# Side-chain swaps in a minibinder against a Sel1 repeat protein

The binder covered a largely helical surface of a Sel1 repeat family protein from a Verrucomicrobiota bacterium, where aromatic and aliphatic side chains lay among acidic ones. All structures and all shifts in binding described here came from computation, not from measurement.

Target sequence: MNKTWYRKLFRHDEASDSARAKSDSSSVDAETQFALAVNYDIGAGEAQDDTKAANWYRKSAERGYALAQFNLALMYDHGQGVAKDQAEAAKWFLKAADQGDAGAQFQMGKRCQRDSFDVSKDNAGEARIEAFKWFNLAAEQGYKDSETHLERVNLLLTQEQLDEGQRRSAAFATRLKRG

Starting binder, 94 residues: MSKEEKRRIKKLLKYFEEALELVKKFGKNPEYVKVAERIFLRAYKKYKKNPKSLKPVRDAEKAVVKVFRGRLSEKELEEILKVFKKAFKELRKR

Predicted complex (target, then binder):
Amino acid sequence: MNKTWYRKLFRHDEASDSARAKSDSSSVDAETQFALAVNYDIGAGEAQDDTKAANWYRKSAERGYALAQFNLALMYDHGQGVAKDQAEAAKWFLKAADQGDAGAQFQMGKRCQRDSFDVSKDNAGEARIEAFKWFNLAAEQGYKDSETHLERVNLLLTQEQLDEGQRRSAAFATRLKRG
Amino acid sequence: MSKEEKRRIKKLLKYFEEALELVKKFGKNPEYVKVAERIFLRAYKKYKKNPKSLKPVRDAEKAVVKVFRGRLSEKELEEILKVFKKAFKELRKR
Repeated sequence: MNKTWYRKLFRHDEASDSARAKSDSSSVDAETQFALAVNYDIGAGEAQDDTKAANWYRKSAERGYALAQFNLALMYDHGQGVAKDQAEAAKWFLKAADQGDAGAQFQMGKRCQRDSFDVSKDNAGEARIEAFKWFNLAAEQGYKDSETHLERVNLLLTQEQLDEGQRRSAAFATRLKRG
Repeated sequence: MSKEEKRRIKKLLKYFEEALELVKKFGKNPEYVKVAERIFLRAYKKYKKNPKSLKPVRDAEKAVVKVFRGRLSEKELEEILKVFKKAFKELRKR
């Protein structure tokens, strides 16, 4: 790591910190909204407040900040600061996964895998192909549990389904590079 | 600021730099480094204002856990947290 990481930021902040801090912190920066959410989530500088944390995660997530989308999804998944809501969790995980967030891609893989075992749904093959796609994308990023899950899904795929899952992974990667 | 307080601030920056190197080593997403830098800069600024309190450093540790659990392996996260444990041990000494 470059020893100037804090000096570079420090010199910038020193020159304009008091003049700009008020306007920069008030409305625009999704990274700042994410940081505020984390502070409420853990009680840093403020009393811990899951409801306020969820609200700030949402503001940041609505601006497209993938880390906030992932954390908001987890809050819906567990009912932290919001009522537990698997549909909202899936929505926010998908948004983060579409931006290449490996943890969100892993979560999407697990959800598709669970769907593939739901005998009340007539889409097990499609769910397995999608689970393969998401686990493969996460595994390519080195997300550790993804390889194990990928291997398990692969055991349940026909060759045709495996080929389709690989095609979808490749198409996703190409689209992400262009966007 | 006392000589001792300047020394403690210098030690904190050294430990944050060490933690950042681990985030860079383990992370596959450049955003992880940016988020960690933001966490550590915030903690540094707060610690500098009141060097008698380790709360900003404790909050930085909690923020690292909140952000990186589920994104780094538990083993990788544990290595980063060992840097914080070492920092607390050294910064508590008088």

Each round applied one or more swaps to the incumbent, the best design up to that point. Residues belong to the binder unless assigned to the target.

1. The pair p.Glu17Lys/p.Glu31Pro gave a far poorer predicted binder. Glu17 had grazed target Met1, Lys3 and Trp5, and Glu31 had sat near the like charge of the target's own Glu31. The variant could not be placed reliably on the target. Proline may have disturbed helix 2, but the two swaps were not tested separately.

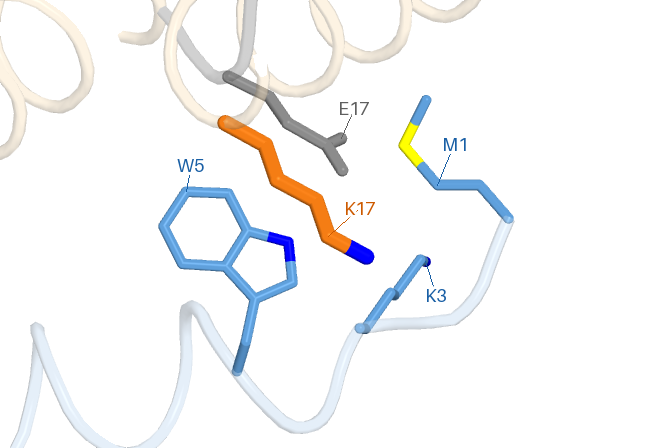
The p.Glu17Lys swap, with the old side chain in gray, the new in orange, and target Met1, Lys3 and Trp5 in blue. These views use one predicted model apiece and draw its polar contacts as dashes; the text counts only contacts that most of the models share.

2. With p.Glu74Lys, predicted binding was essentially unchanged, and the starting design stayed. Neither side chain made a lasting target contact from this helix 4 position, which probably explained why reversing the charge mattered so little.

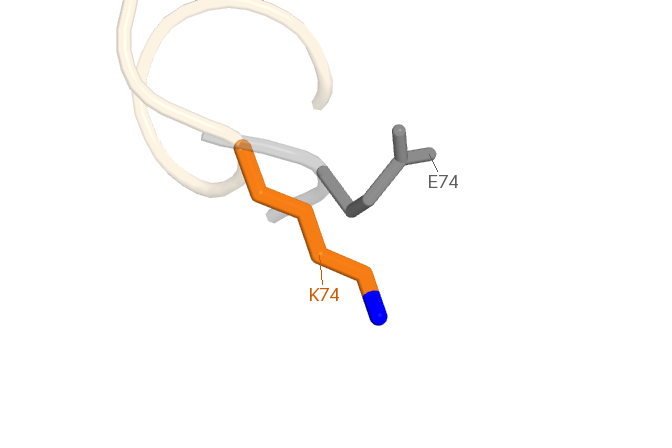
The p.Glu74Lys swap, with no target residue near enough to draw.

3. The swap p.Ser73Gly brought a predicted gain and was carried forward. This loop position had no persistent target contact before or after, although Glu37 newly packed against target Leu9. Glycine may have let the loop settle differently, but no direct contact explained the result.

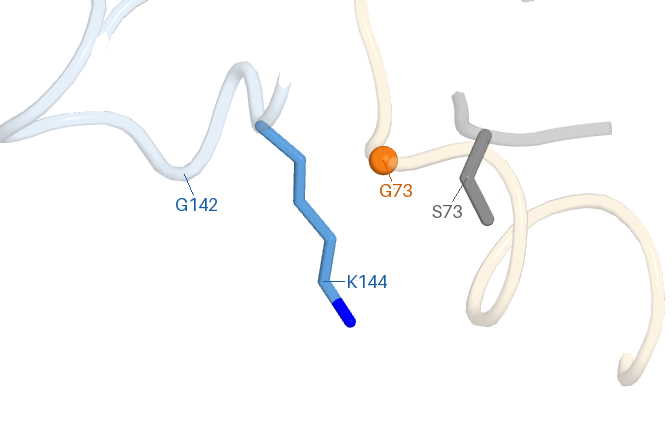
The p.Ser73Gly swap near target Gly142 and Lys144.

4. A predicted loss followed p.Tyr32His. Tyr32, in helix 2, had rested against target Leu67, which histidine only brushed. The smaller, more polar ring probably covered that hydrophobic side chain less well.

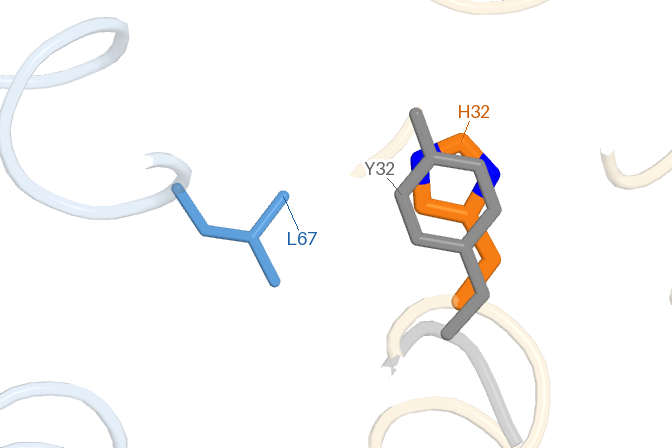
The p.Tyr32His swap beside target Leu67.

5. Together, p.Arg38Tyr/p.Arg69Met caused a large predicted loss. In helix 2, Arg38 had formed a salt bridge with target Glu31 and a hydrogen bond with target Thr32; tyrosine instead leaned on target Ala35. Loop residue 69 lost a faint contact with target Phe70, and packing shifted elsewhere. Removing the polar contacts of Arg38 was a plausible cause, though not an isolated one.

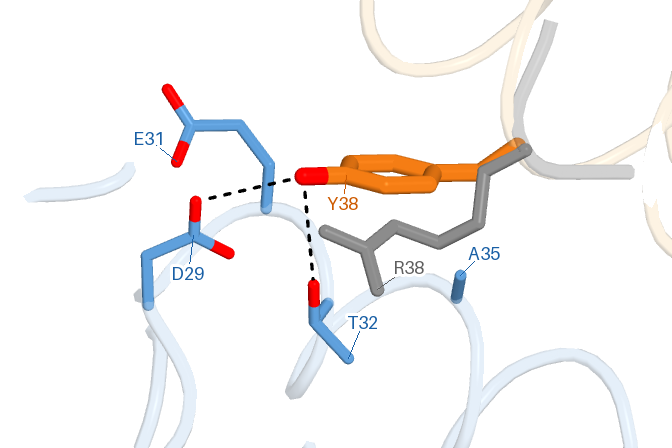
The p.Arg38Tyr swap among target Asp29, Glu31, Thr32 and Ala35.

6. The p.Arg42Phe variant was a far better predicted binder and became the incumbent. Arginine had hydrogen-bonded to the backbone of target Ala44, whereas phenylalanine lay against target Ala35 and Leu36. Other contacts shifted both ways: Val35 gained packing with target Phe34, for example, while Lys62 lost it with target Ile42. Covering a nonpolar patch from helix 2 was apparently worth more than the hydrogen bond.

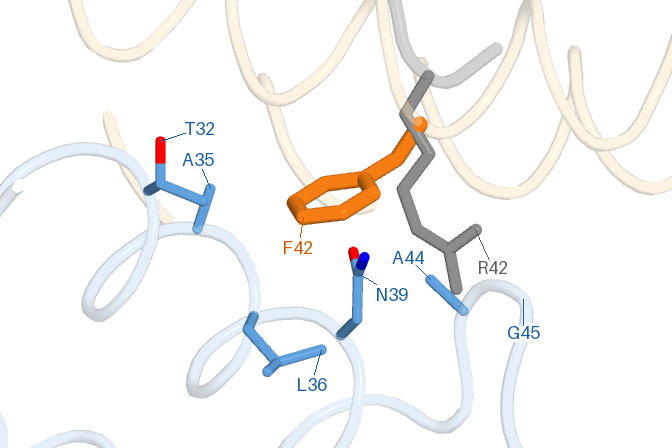
The p.Arg42Phe swap with target Thr32, Ala35, Leu36, Asn39, Ala44 and Gly45.

7. Combining p.Glu21Tyr/p.Ile39Leu yielded a predicted gain, and both swaps were kept. Position 21 in helix 1 gave up its contact with target Met1. In helix 2, Ile39 had scarcely reached target Ala35, while leucine packed against both Ala35 and Val38 of the target. Lys28 also gained a hydrogen bond to the backbone of target Gln141. Leucine's closer fit suggested an explanation, but credit could not be divided between the swaps.

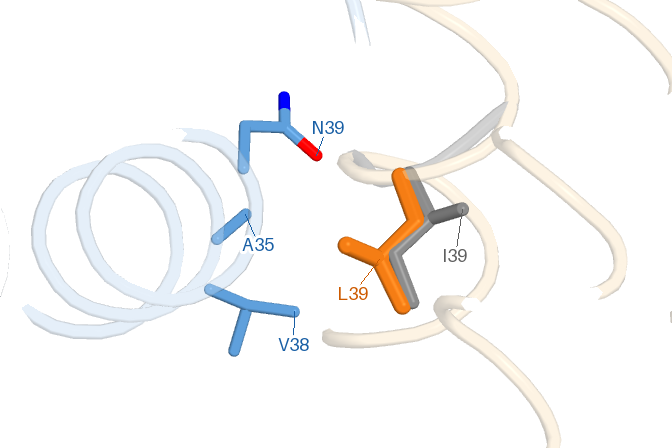
The p.Ile39Leu swap facing target Ala35, Val38 and Asn39.

8. Predicted binding held level with p.Leu41Val, so the incumbent kept leucine. Packing at this helix 2 position moved from target Leu9 and Phe10 to target Trp5 and Leu9, and the Lys28 hydrogen bond disappeared. Either aliphatic side chain seemed adequate for this hydrophobic patch.

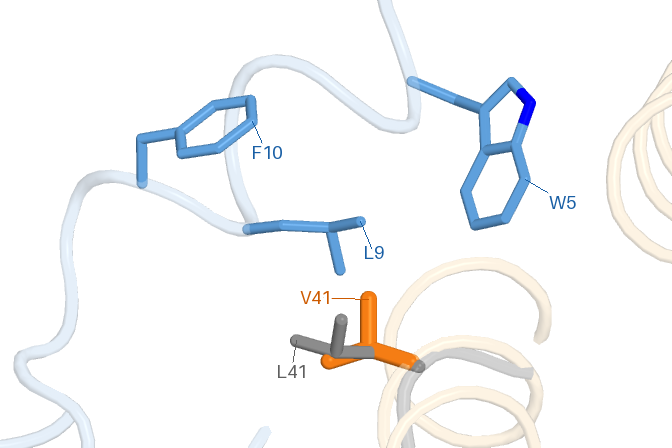
The p.Leu41Val swap beside target Trp5, Leu9 and Phe10.

9. The swap p.Lys48Arg made no appreciable predicted difference and was not kept. Lysine, in helix 2, had no stable target contact, and arginine only skimmed target Phe10. Glu17 lost its packing against target Trp5 at no evident cost. Position 48 appeared to be peripheral.

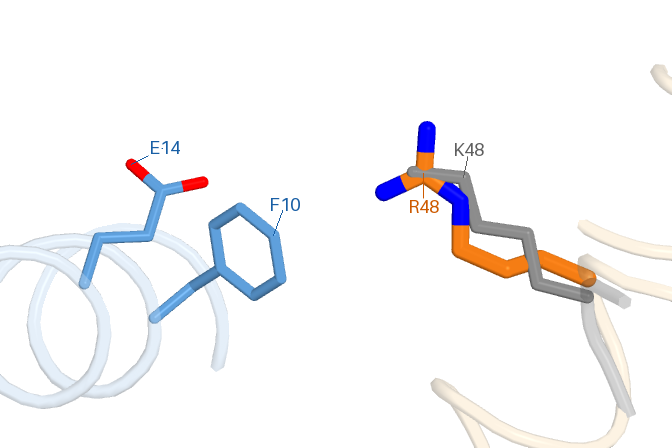
The p.Lys48Arg swap near target Phe10 and Glu14.

10. A poorer predicted binder came from p.Tyr32Leu. Like histidine, leucine made only marginal contact with target Leu67, and the Lys28 hydrogen bond was also lost. Hydrophobicity alone thus seemed insufficient, and the reach of tyrosine's broad ring probably mattered.

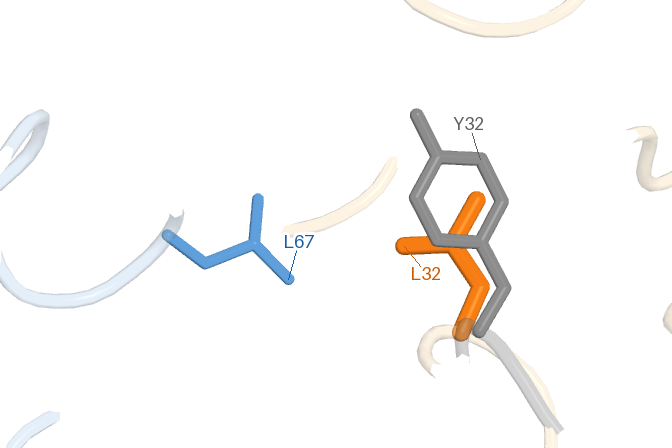
The p.Tyr32Leu swap beside target Leu67.

11. The pair p.Glu17Leu/p.Gly70Asn produced a predicted loss. Residue 17 in helix 1 moved from target Asn2 and Trp5 to target Tyr6. In the loop, Asn70 kept the backbone hydrogen bond to target Lys144 and added packing against target Tyr143 and Lys144. Among other shifts, Phe16 and Phe40 both lost their hold on target Trp5. Poorer coverage of that tryptophan may have outweighed the new contacts, though neither swap could be blamed alone.

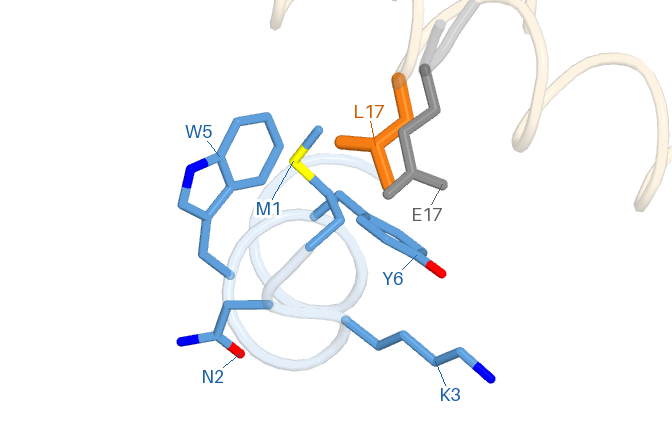
The p.Glu17Leu swap with target Met1, Asn2, Lys3, Trp5 and Tyr6.

12. Applied to the current incumbent, p.Glu74Lys again left predicted binding about the same and was dropped. A glancing contact with target Lys144 vanished, as did the Lys28 hydrogen bond, suggesting that neither contributed much.

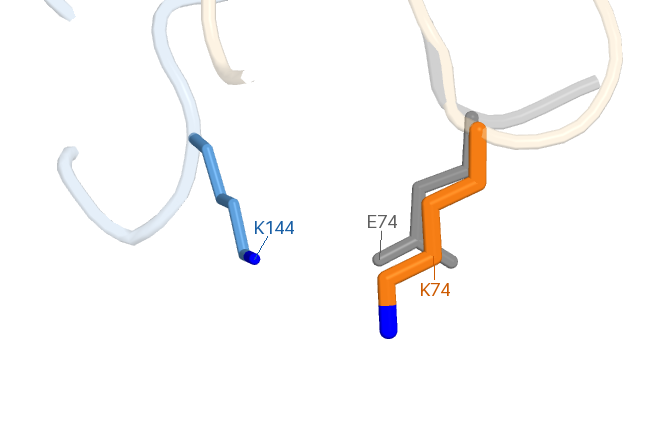
The p.Glu74Lys swap near target Lys144.

13. A large predicted loss came with p.Arg38Leu/p.Arg71Val. Leu38 still packed against target Glu31 and Thr32, but lacked arginine's salt bridge to target Asp29 and hydrogen bond to target Thr32. Loop residue Arg71 had lain against target Leu67 and Tyr143 and paired with target Asp101; valine hardly reached even the leucine. The backbone bond from Gly70 to target Lys144 went too. Either swap could have been responsible, although this was the second large predicted loss involving Arg38.

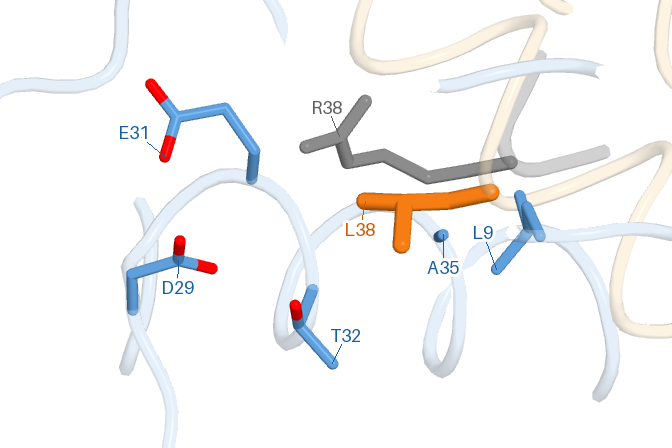
The p.Arg38Leu swap among target Leu9, Asp29, Glu31, Thr32 and Ala35.

14. The p.Lys28Phe/p.Glu37Asp variant was a much poorer predicted binder. Loop residue 28 lost its hydrogen bond and most of its contact with target Gln141. In helix 2, Glu37 had packed against target Trp5 and Leu9, while the shorter aspartate just grazed the latter. Phe16, Phe40 and Leu41 also lost packing on that patch. Since the Lys28 bond had been dispensable earlier, the loosened patch seemed the likelier cause, but the swaps were not separated.

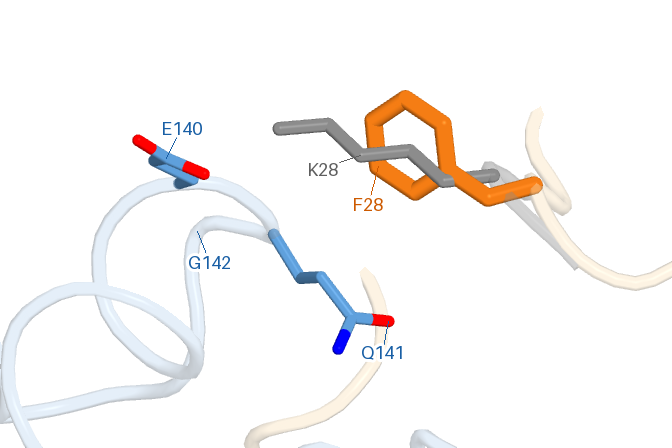
The p.Lys28Phe swap near target Glu140, Gln141 and Gly142.

15. Neither a predicted gain nor a loss resulted from p.Arg71Tyr, and arginine stayed. Tyrosine retained the packing against target Leu67 and Tyr143, extended it to target Phe70, Asp101 and Gly103, and replaced the salt bridge with a hydrogen bond. Positive charge therefore seemed unnecessary when a large side chain could supply both packing and a polar tip.

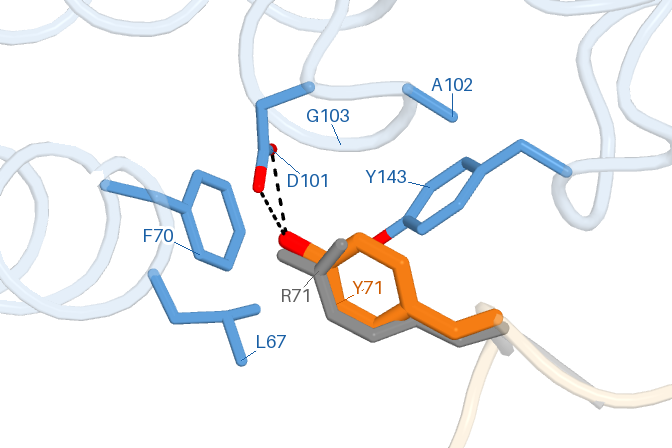
The p.Arg71Tyr swap among target Leu67, Phe70, Asp101, Ala102, Gly103 and Tyr143.

16. With p.Asp59Pro, the design became a poorer predicted binder. Proline still rested on target Ala44 but lost aspartate's hydrogen bond to the backbone of target Gly45; the Lys28 bond also went. The missing bond at position 59, strain from proline in helix 3, or both could have accounted for the result.

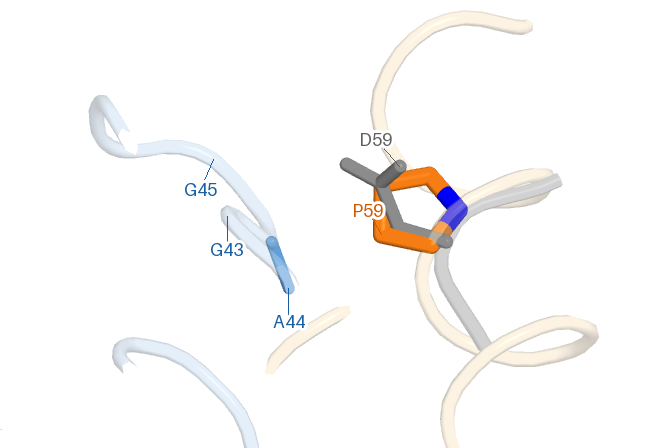
The p.Asp59Pro swap beside target Gly43, Ala44 and Gly45.

17. The swap p.Leu13Val was about neutral for predicted binding and was not adopted. This helix 1 residue shifted from target Tyr6 to target Phe10. Phe16 lost its packing against target Trp5, and Lys28 and Arg38 lost their hydrogen bonds, so none of those contacts appeared essential by itself.

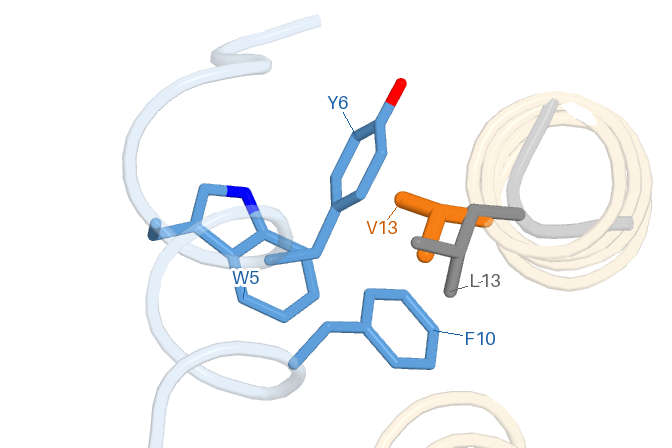
The p.Leu13Val swap with target Trp5, Tyr6 and Phe10.

The best design overall was the incumbent from round 7, carrying p.Glu21Tyr/p.Ile39Leu/p.Arg42Phe/p.Ser73Gly. It was a far better predicted binder than the starting design, and its interface was modelled with confidence.

Final binder: MSKEEKRRIKKLLKYFEEALYLVKKFGKNPEYVKVAERLFLFAYKKYKKNPKSLKPVRDAEKAVVKVFRGRLGEKELEEILKVFKKAFKELRKR

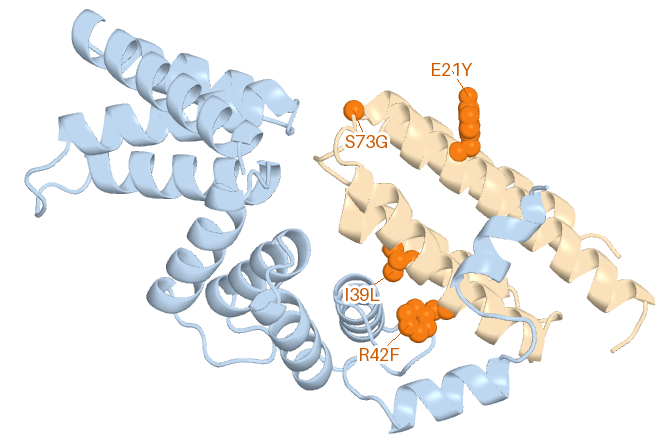
The whole final complex, with the target in pale blue, the binder in pale orange, and side chains that differ from the start as orange spheres.

The predictions favored a binder whose helix 2 laid nonpolar side chains along the target's helices. The clearest case was phenylalanine at 42, over target Ala35 and Leu36. Tyrosine at 32 suited target Leu67 better than histidine or leucine did. Leucine at 39, over target Ala35 and Val38, was favored in combination with Tyr21, and glycine at 73 helped without a lasting target contact. Around target Trp5, Tyr6, Leu9 and Phe10, either leucine or valine served at 13 and 41, while variants that lost several contacts with the tryptophan at once fared worse.

Among polar contacts, the predictions favored keeping Asp59 by the target's Gly45 loop and, on the evidence of paired swaps only, Arg38 by the target's acidic Asp29 and Glu31. Position 71 accepted arginine or tyrosine, both large with a polar end for target Asp101. The swaps tried at 48 and 74 offered nothing. The changes to avoid were proline at 59, a smaller side chain at 32 and, less certainly because they came in pairs, proline at 31, replacement of Glu17 or Arg38, and shorter side chains at 37 or 71.